The target is a DUF6171 family protein from Paenibacillus.

Target sequence: MATPPCRGCPGAMEVTAEQIVRLTDVVRRTPSDCVPDDVYEQRLVRCRECESLLDSHTCRHCGCFVQVRALLKERGCPYPGGSRWAV

Starting nanobody sequence: QVQLVESGGGLVQAGGSLRLSCAASGRTYLIYAIGWFRQAPGKEREFVAAIRSFDGNTYYADSVKGRFTISRDNAKNTVYLQMNSLKPEDTAVYYCAALELGSRYLTRPRRYNYWGQGTQVTVSS

All structures and binding changes described here are computed predictions, not laboratory measurements.

The first step makes F54R and L101F, and comes out behind the starting design in the prediction. Phe54 in CDR2 rests against the target's Gln19 and Arg22, while Leu101 in CDR3 fits among target Cys64, Val68 and Arg69, its backbone hydrogen-bonded to Phe65. The variant cannot be placed reliably, so its new contacts are unknown. The starting design remains the current lead.

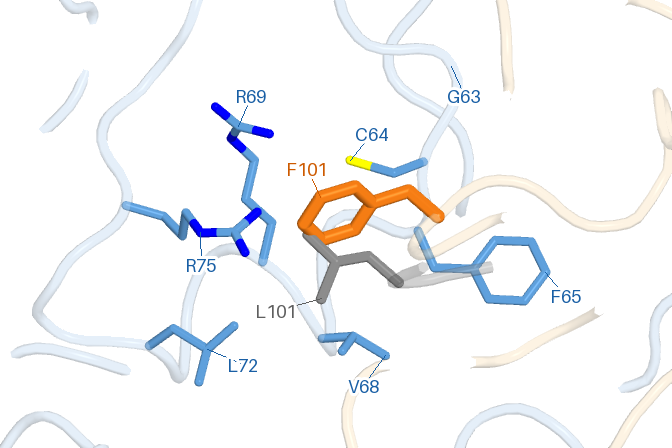
L101F overlaid on the earlier pose near target Phe65, Val68 and Arg69, with the old side chain gray, the new one orange and target residues blue. Each close-up shows one of several predicted models, with close polar atoms joined by dashes; the text counts only contacts that most of the models share.

Y32M with E100Y also falls behind. Tyr32 in CDR1 lies against target Leu23 and Phe65, and Glu100 in CDR3 forms a salt bridge with target Arg75. Methionine lacks the ring and tyrosine lacks the charge, but without a dependable pose neither loss can be singled out.

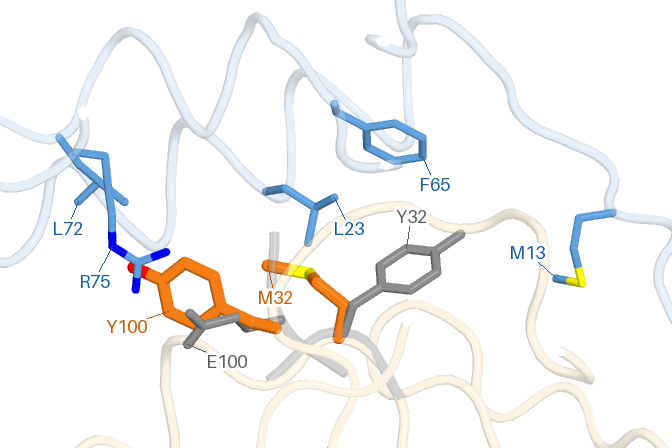
Y32M and E100Y overlaid on the earlier pose, with target Leu23, Phe65 and Arg75.

Pairing L101F with R111N puts the design behind in the prediction. In CDR3, Arg111 leans on target Gly63, and asparagine has less reach. Phenylalanine may also be too bulky for the leucine's site, though the variant's placement is uncertain and L101F is never tested alone.

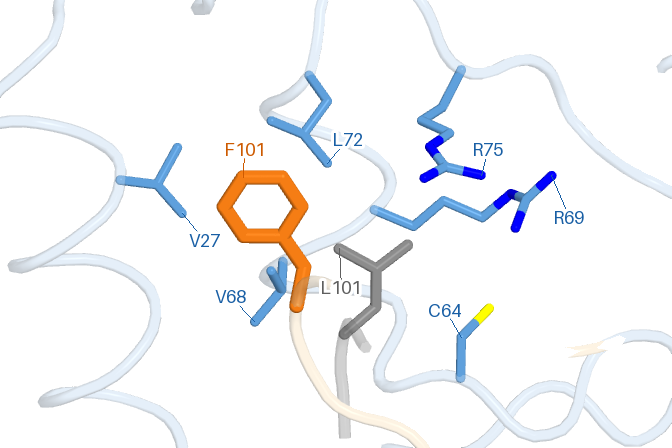
L101F among target Cys64, Val68, Arg69 and Leu72.

Next, Y29P and G102I come out behind. Tyr29 in CDR1 covers target Val26 and Val27 and hydrogen-bonds to Asp33, a bond proline's side chain cannot make. Gly102 in CDR3 grazes target Gly63 to Phe65, where isoleucine may be crowded. No trustworthy pose emerges to confirm either idea.

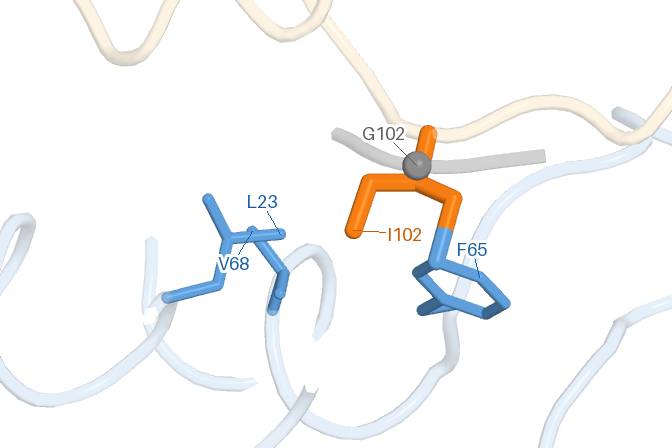
G102I near target Leu23, Phe65 and Val68.

The prediction places G102M with R111T behind the current lead. Both original residues sit by target Gly63, and the substitutions add bulk at one position while removing length and charge at the other. Where the new side chains settle is unresolved.

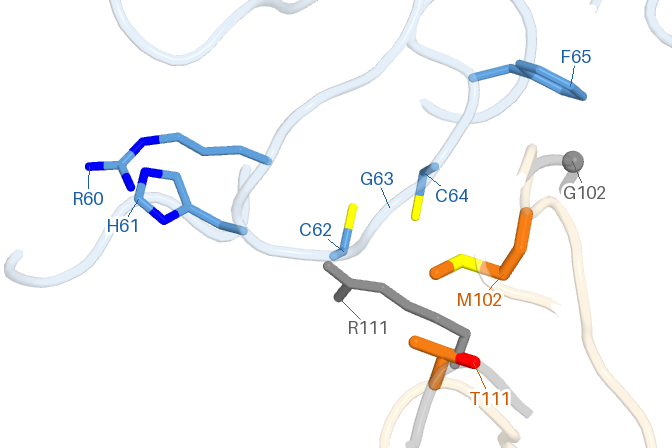
G102M and R111T beside target Arg60 to Phe65.

With R52P and S103R, the design again lands behind. Arg52 in CDR2 contacts target Met13, and Ser103 in CDR3 brushes target Gly63 and Phe65. Proline could distort CDR2, or arginine could crowd the interface, but the modelled complex is too uncertain to tell.

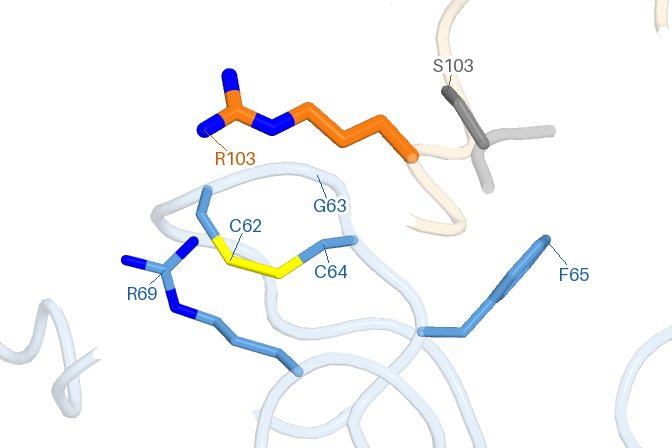
S103R near target Gly63, Phe65 and Arg69.

S103N and Y114W come out about level with the current lead. Asn103 improves on serine's light touch, meeting target Gly63 and hydrogen-bonding to the backbone of Cys62. Trp114 in CDR3 only skims target Arg75, as tyrosine did. The backbone bond to target Phe65 passes from binder Leu101 to Gly102, and other gains and losses appear to cancel. Neither substitution is kept.

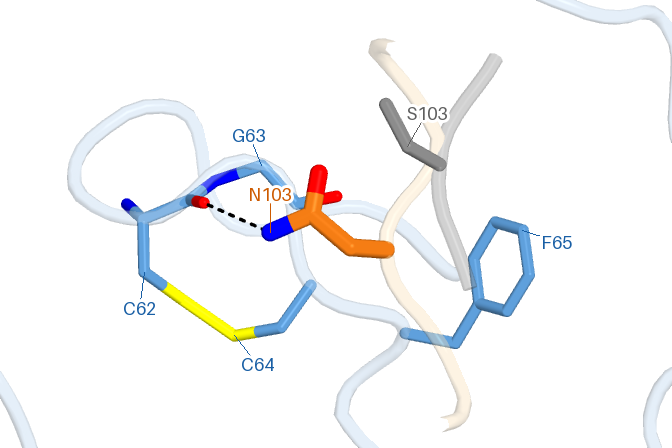
S103N alongside target Cys62 to Phe65.

Combining Y59V with E100Y leaves the design behind, with no reliable pose. The CDR2 ring that meets target Met13 is gone, as is the charge that pairs with target Arg75. Both variants carrying E100Y trail, which suggests, without proving, that this salt bridge matters.

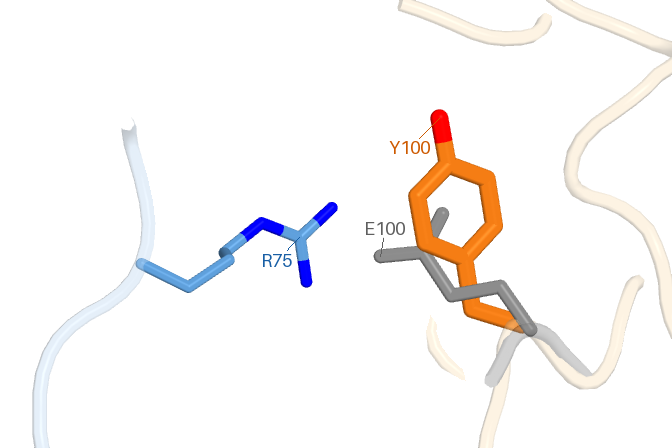
E100Y overlaid on the earlier pose beside target Arg75.

L30Y plus Y59R comes out behind in the prediction. Leu30 in CDR1 touches target Leu72, and binder Tyr59 touches target Met13. These hydrophobic partners may be poorly served by more polar replacements, although the new contacts cannot be established.

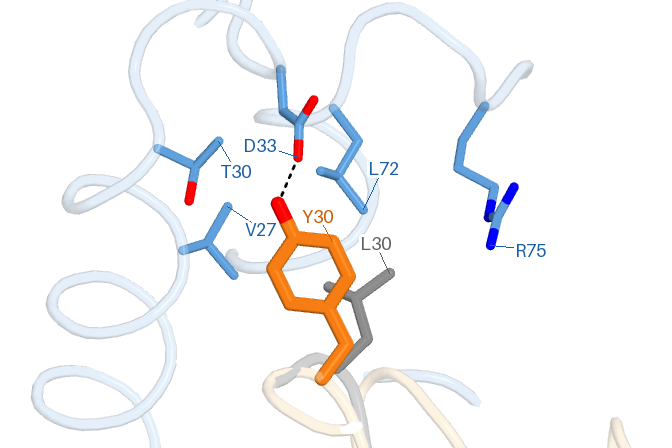
L30Y near target Val27, Leu72 and Arg75.

R52Q and N113D come out far ahead in the prediction. Where Arg52 lay against target Met13, Gln52 just brushes target Gln19, and position 113 in CDR3 has no steady target contact before or after. The gains appear elsewhere: binder Tyr32 hydrogen-bonds to target Gln19, while binder Phe54 reaches target Leu23 and bonds through its backbone to Arg22. A smaller, neutral residue at 52 may let the loops settle against this helix, but the substituted residues' own contacts do not explain the result. Both substitutions enter the current lead.

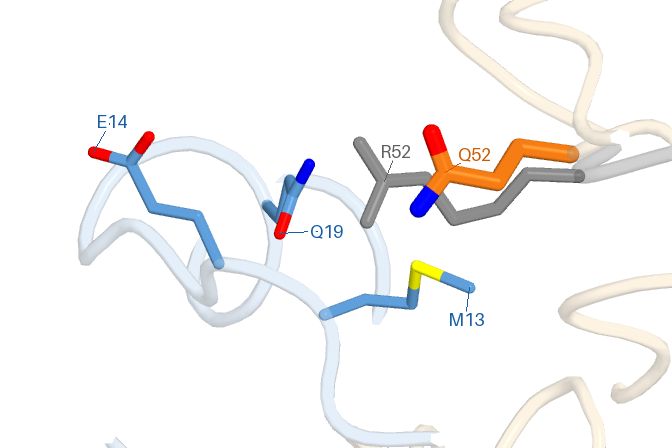
R52Q with target Met13, Glu14 and Gln19.

On that background, R108F and R111N fall far behind. These CDR3 arginines hydrogen-bond to the target backbone, Arg108 at Pro10 and Arg111 at Gly63. Phe108 instead lies against target Pro5 and Cys6, and Asn111 hardly reaches target Cys62 and Gly63. The recently gained bonds to target Gln19 and Arg22 disappear too. The new nonpolar contact seems a poor trade for long hydrogen-bond donors.

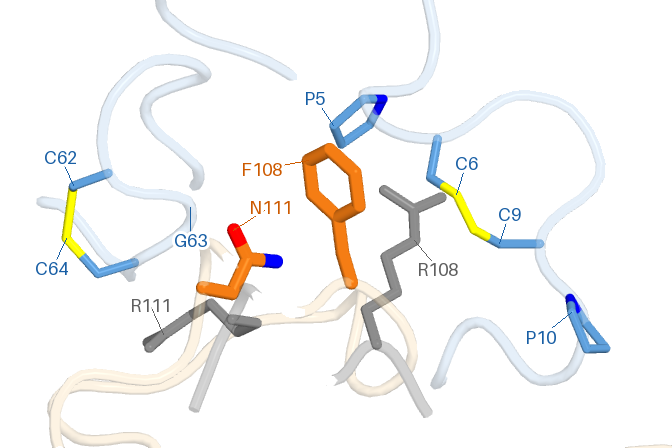
R108F and R111N with target Pro5, Cys6, Pro10 and Gly63.

Y105N with L106P makes little predicted difference. In CDR3, Asn105 gives up tyrosine's contact with target Gly63 and only grazes Gly11, while Pro106 preserves leucine's contact with target Met13. New contacts elsewhere, including binder Leu101 with target Leu72, may compensate. The current lead is unchanged.

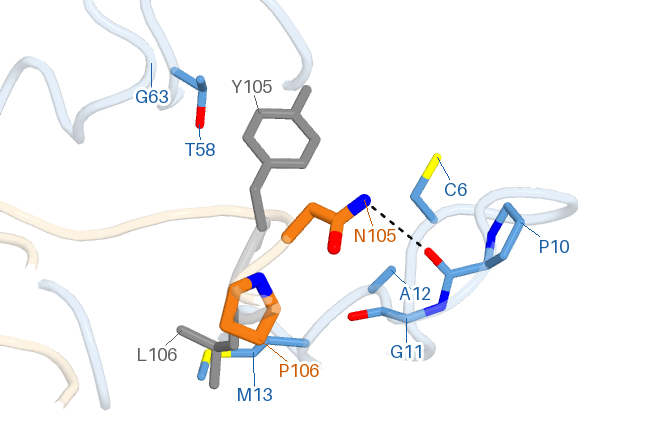
Y105N and L106P near target Gly11, Met13 and Gly63.

The step to G102P and S103G ends far behind. Pro102 makes fuller contact than glycine did, nestling against target Leu23, Phe65 and Val68, but Gly103 loses serine's hydrogen bond to the backbone of target Gly63. The binder shifts, and CDR1 loses contacts with target Val27, Leu72 and Gln19. A snugger local fit can apparently cost more elsewhere.

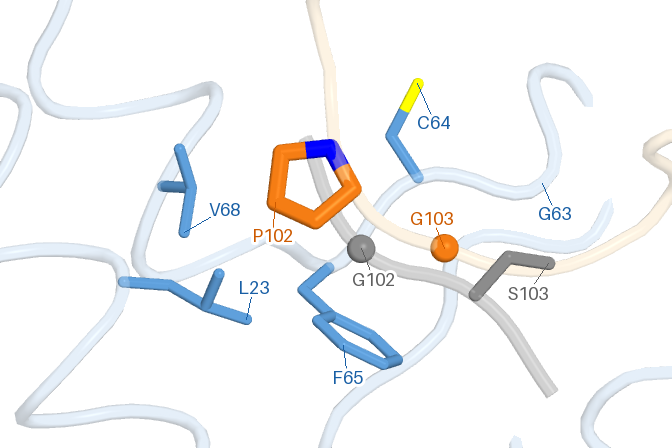
G102P and S103G with target Leu23, Gly63, Phe65 and Val68.

R104L and R108Y finish roughly even with the current lead. Arg104 in CDR3 forms a salt bridge with target Asp55 and a backbone bond with Met13, whereas Leu104 sits against target Thr58 and Gly63. Tyr108 loses arginine's bond to target Pro10 and finds no steady partner. The pose moves, exchanging some contacts for others, and the pair is not carried forward.

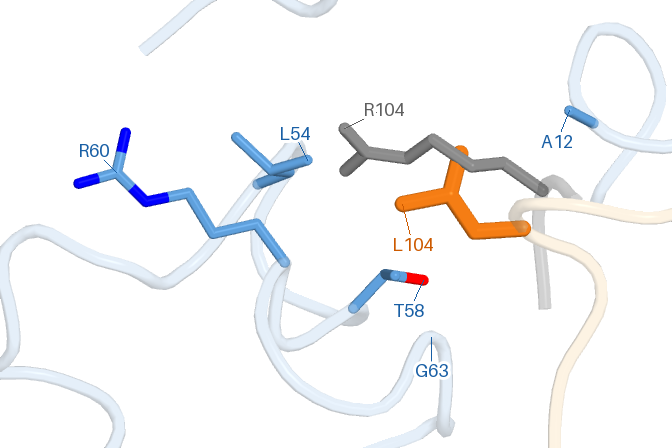
R104L near target Thr58 and Gly63, with the old binder overlaid on the new pose.

R104L and L106Y come out far ahead in the prediction. Leu104 trades the salt bridge for contact with target Gly11, Ala12, Thr58 and Gly63. Tyr106 spreads across target Gly11, Ala12 and Met13, where leucine met only Met13. As the binder shifts, its Ala33 reaches target Met13 and its Tyr59 bonds to the backbone of target Glu14, though some helix contacts are lost. Since R104L brought no net gain alongside R108Y, the broad ring at 106 probably matters, perhaps in concert with Leu104. This variant becomes the current lead.

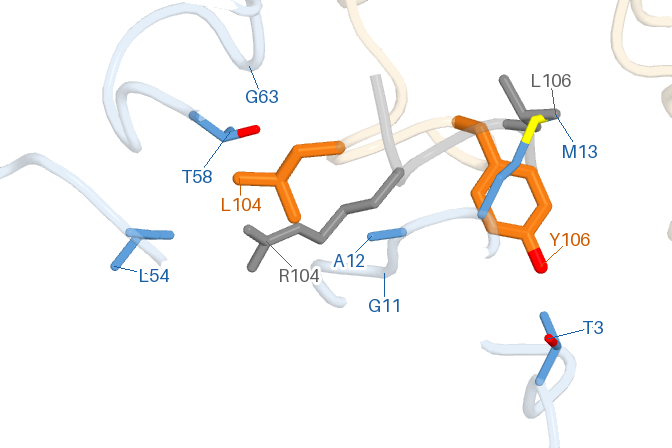
R104L and L106Y with target Gly11, Ala12, Met13 and Thr58.

L104R with Y106I drops far behind. Arg104 recovers the salt bridge to target Asp55 but gives up leucine's contacts, and Ile106 scarcely reaches target Met13. The pose shifts, pulling binder Tyr32 and Ala33 off that methionine as well. The restored charge pair does not appear to make up for the lost coverage of this loop.

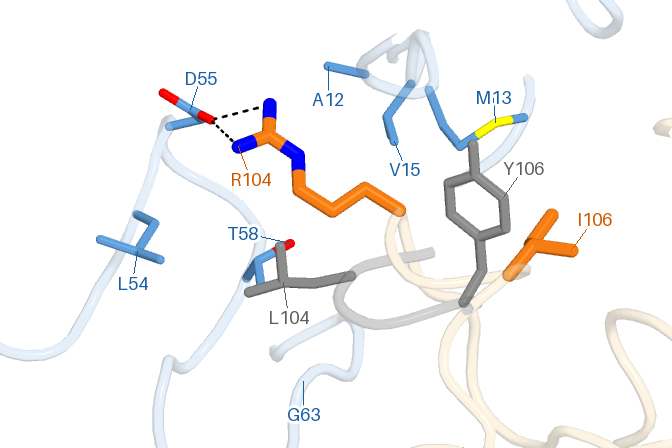
L104R and Y106I with target Met13, Asp55 and Thr58.

The best design overall carries R52Q, R104L, L106Y and N113D, and comes out far ahead of the start in the prediction, with a confidently modelled interface.

Final sequence: QVQLVESGGGLVQAGGSLRLSCAASGRTYLIYAIGWFRQAPGKEREFVAAIQSFDGNTYYADSVKGRFTISRDNAKNTVYLQMNSLKPEDTAVYYCAALELGSLYYTRPRRYDYWGQGTQVTVSS

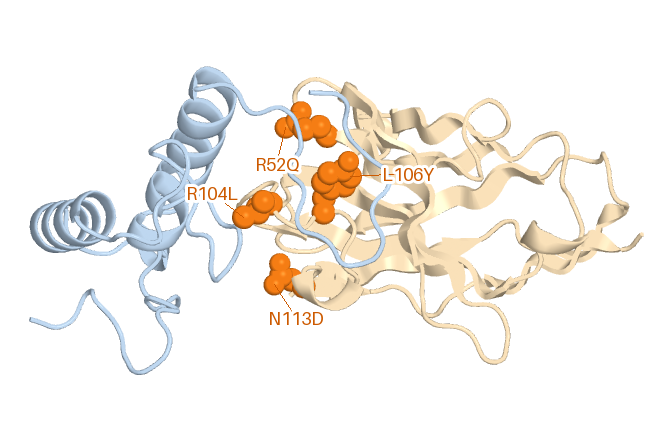
The final complex, with the target pale blue, the binder pale orange and side chains that differ from the start as orange spheres.

Against this target, the predictions favor a binder that covers the loop from Pro10 to Glu14, especially Met13. Leucine at binder position 104 together with tyrosine at 106 suits this surface, supported by aromatic rings at 32 and 59. Neutral Gln52 and acidic Asp113 are likewise favored as a pair.

The rest of the modelled interface calls for aromatic binder residues at 29 and 54 along the target helix from Gln19 to Val27, and leucines at 30 and 101 near target Leu72. It also uses an acid at binder position 100 facing target Arg75, and hydrogen-bond donors at 103 and 111 that reach the target backbone.

The predictions argue against enlarging binder Gly102, shortening Arg111, putting aromatic rings at 100 or 101, or removing the ring at 59. Each caution comes from paired substitutions, so it marks a recurring pattern rather than an isolated effect.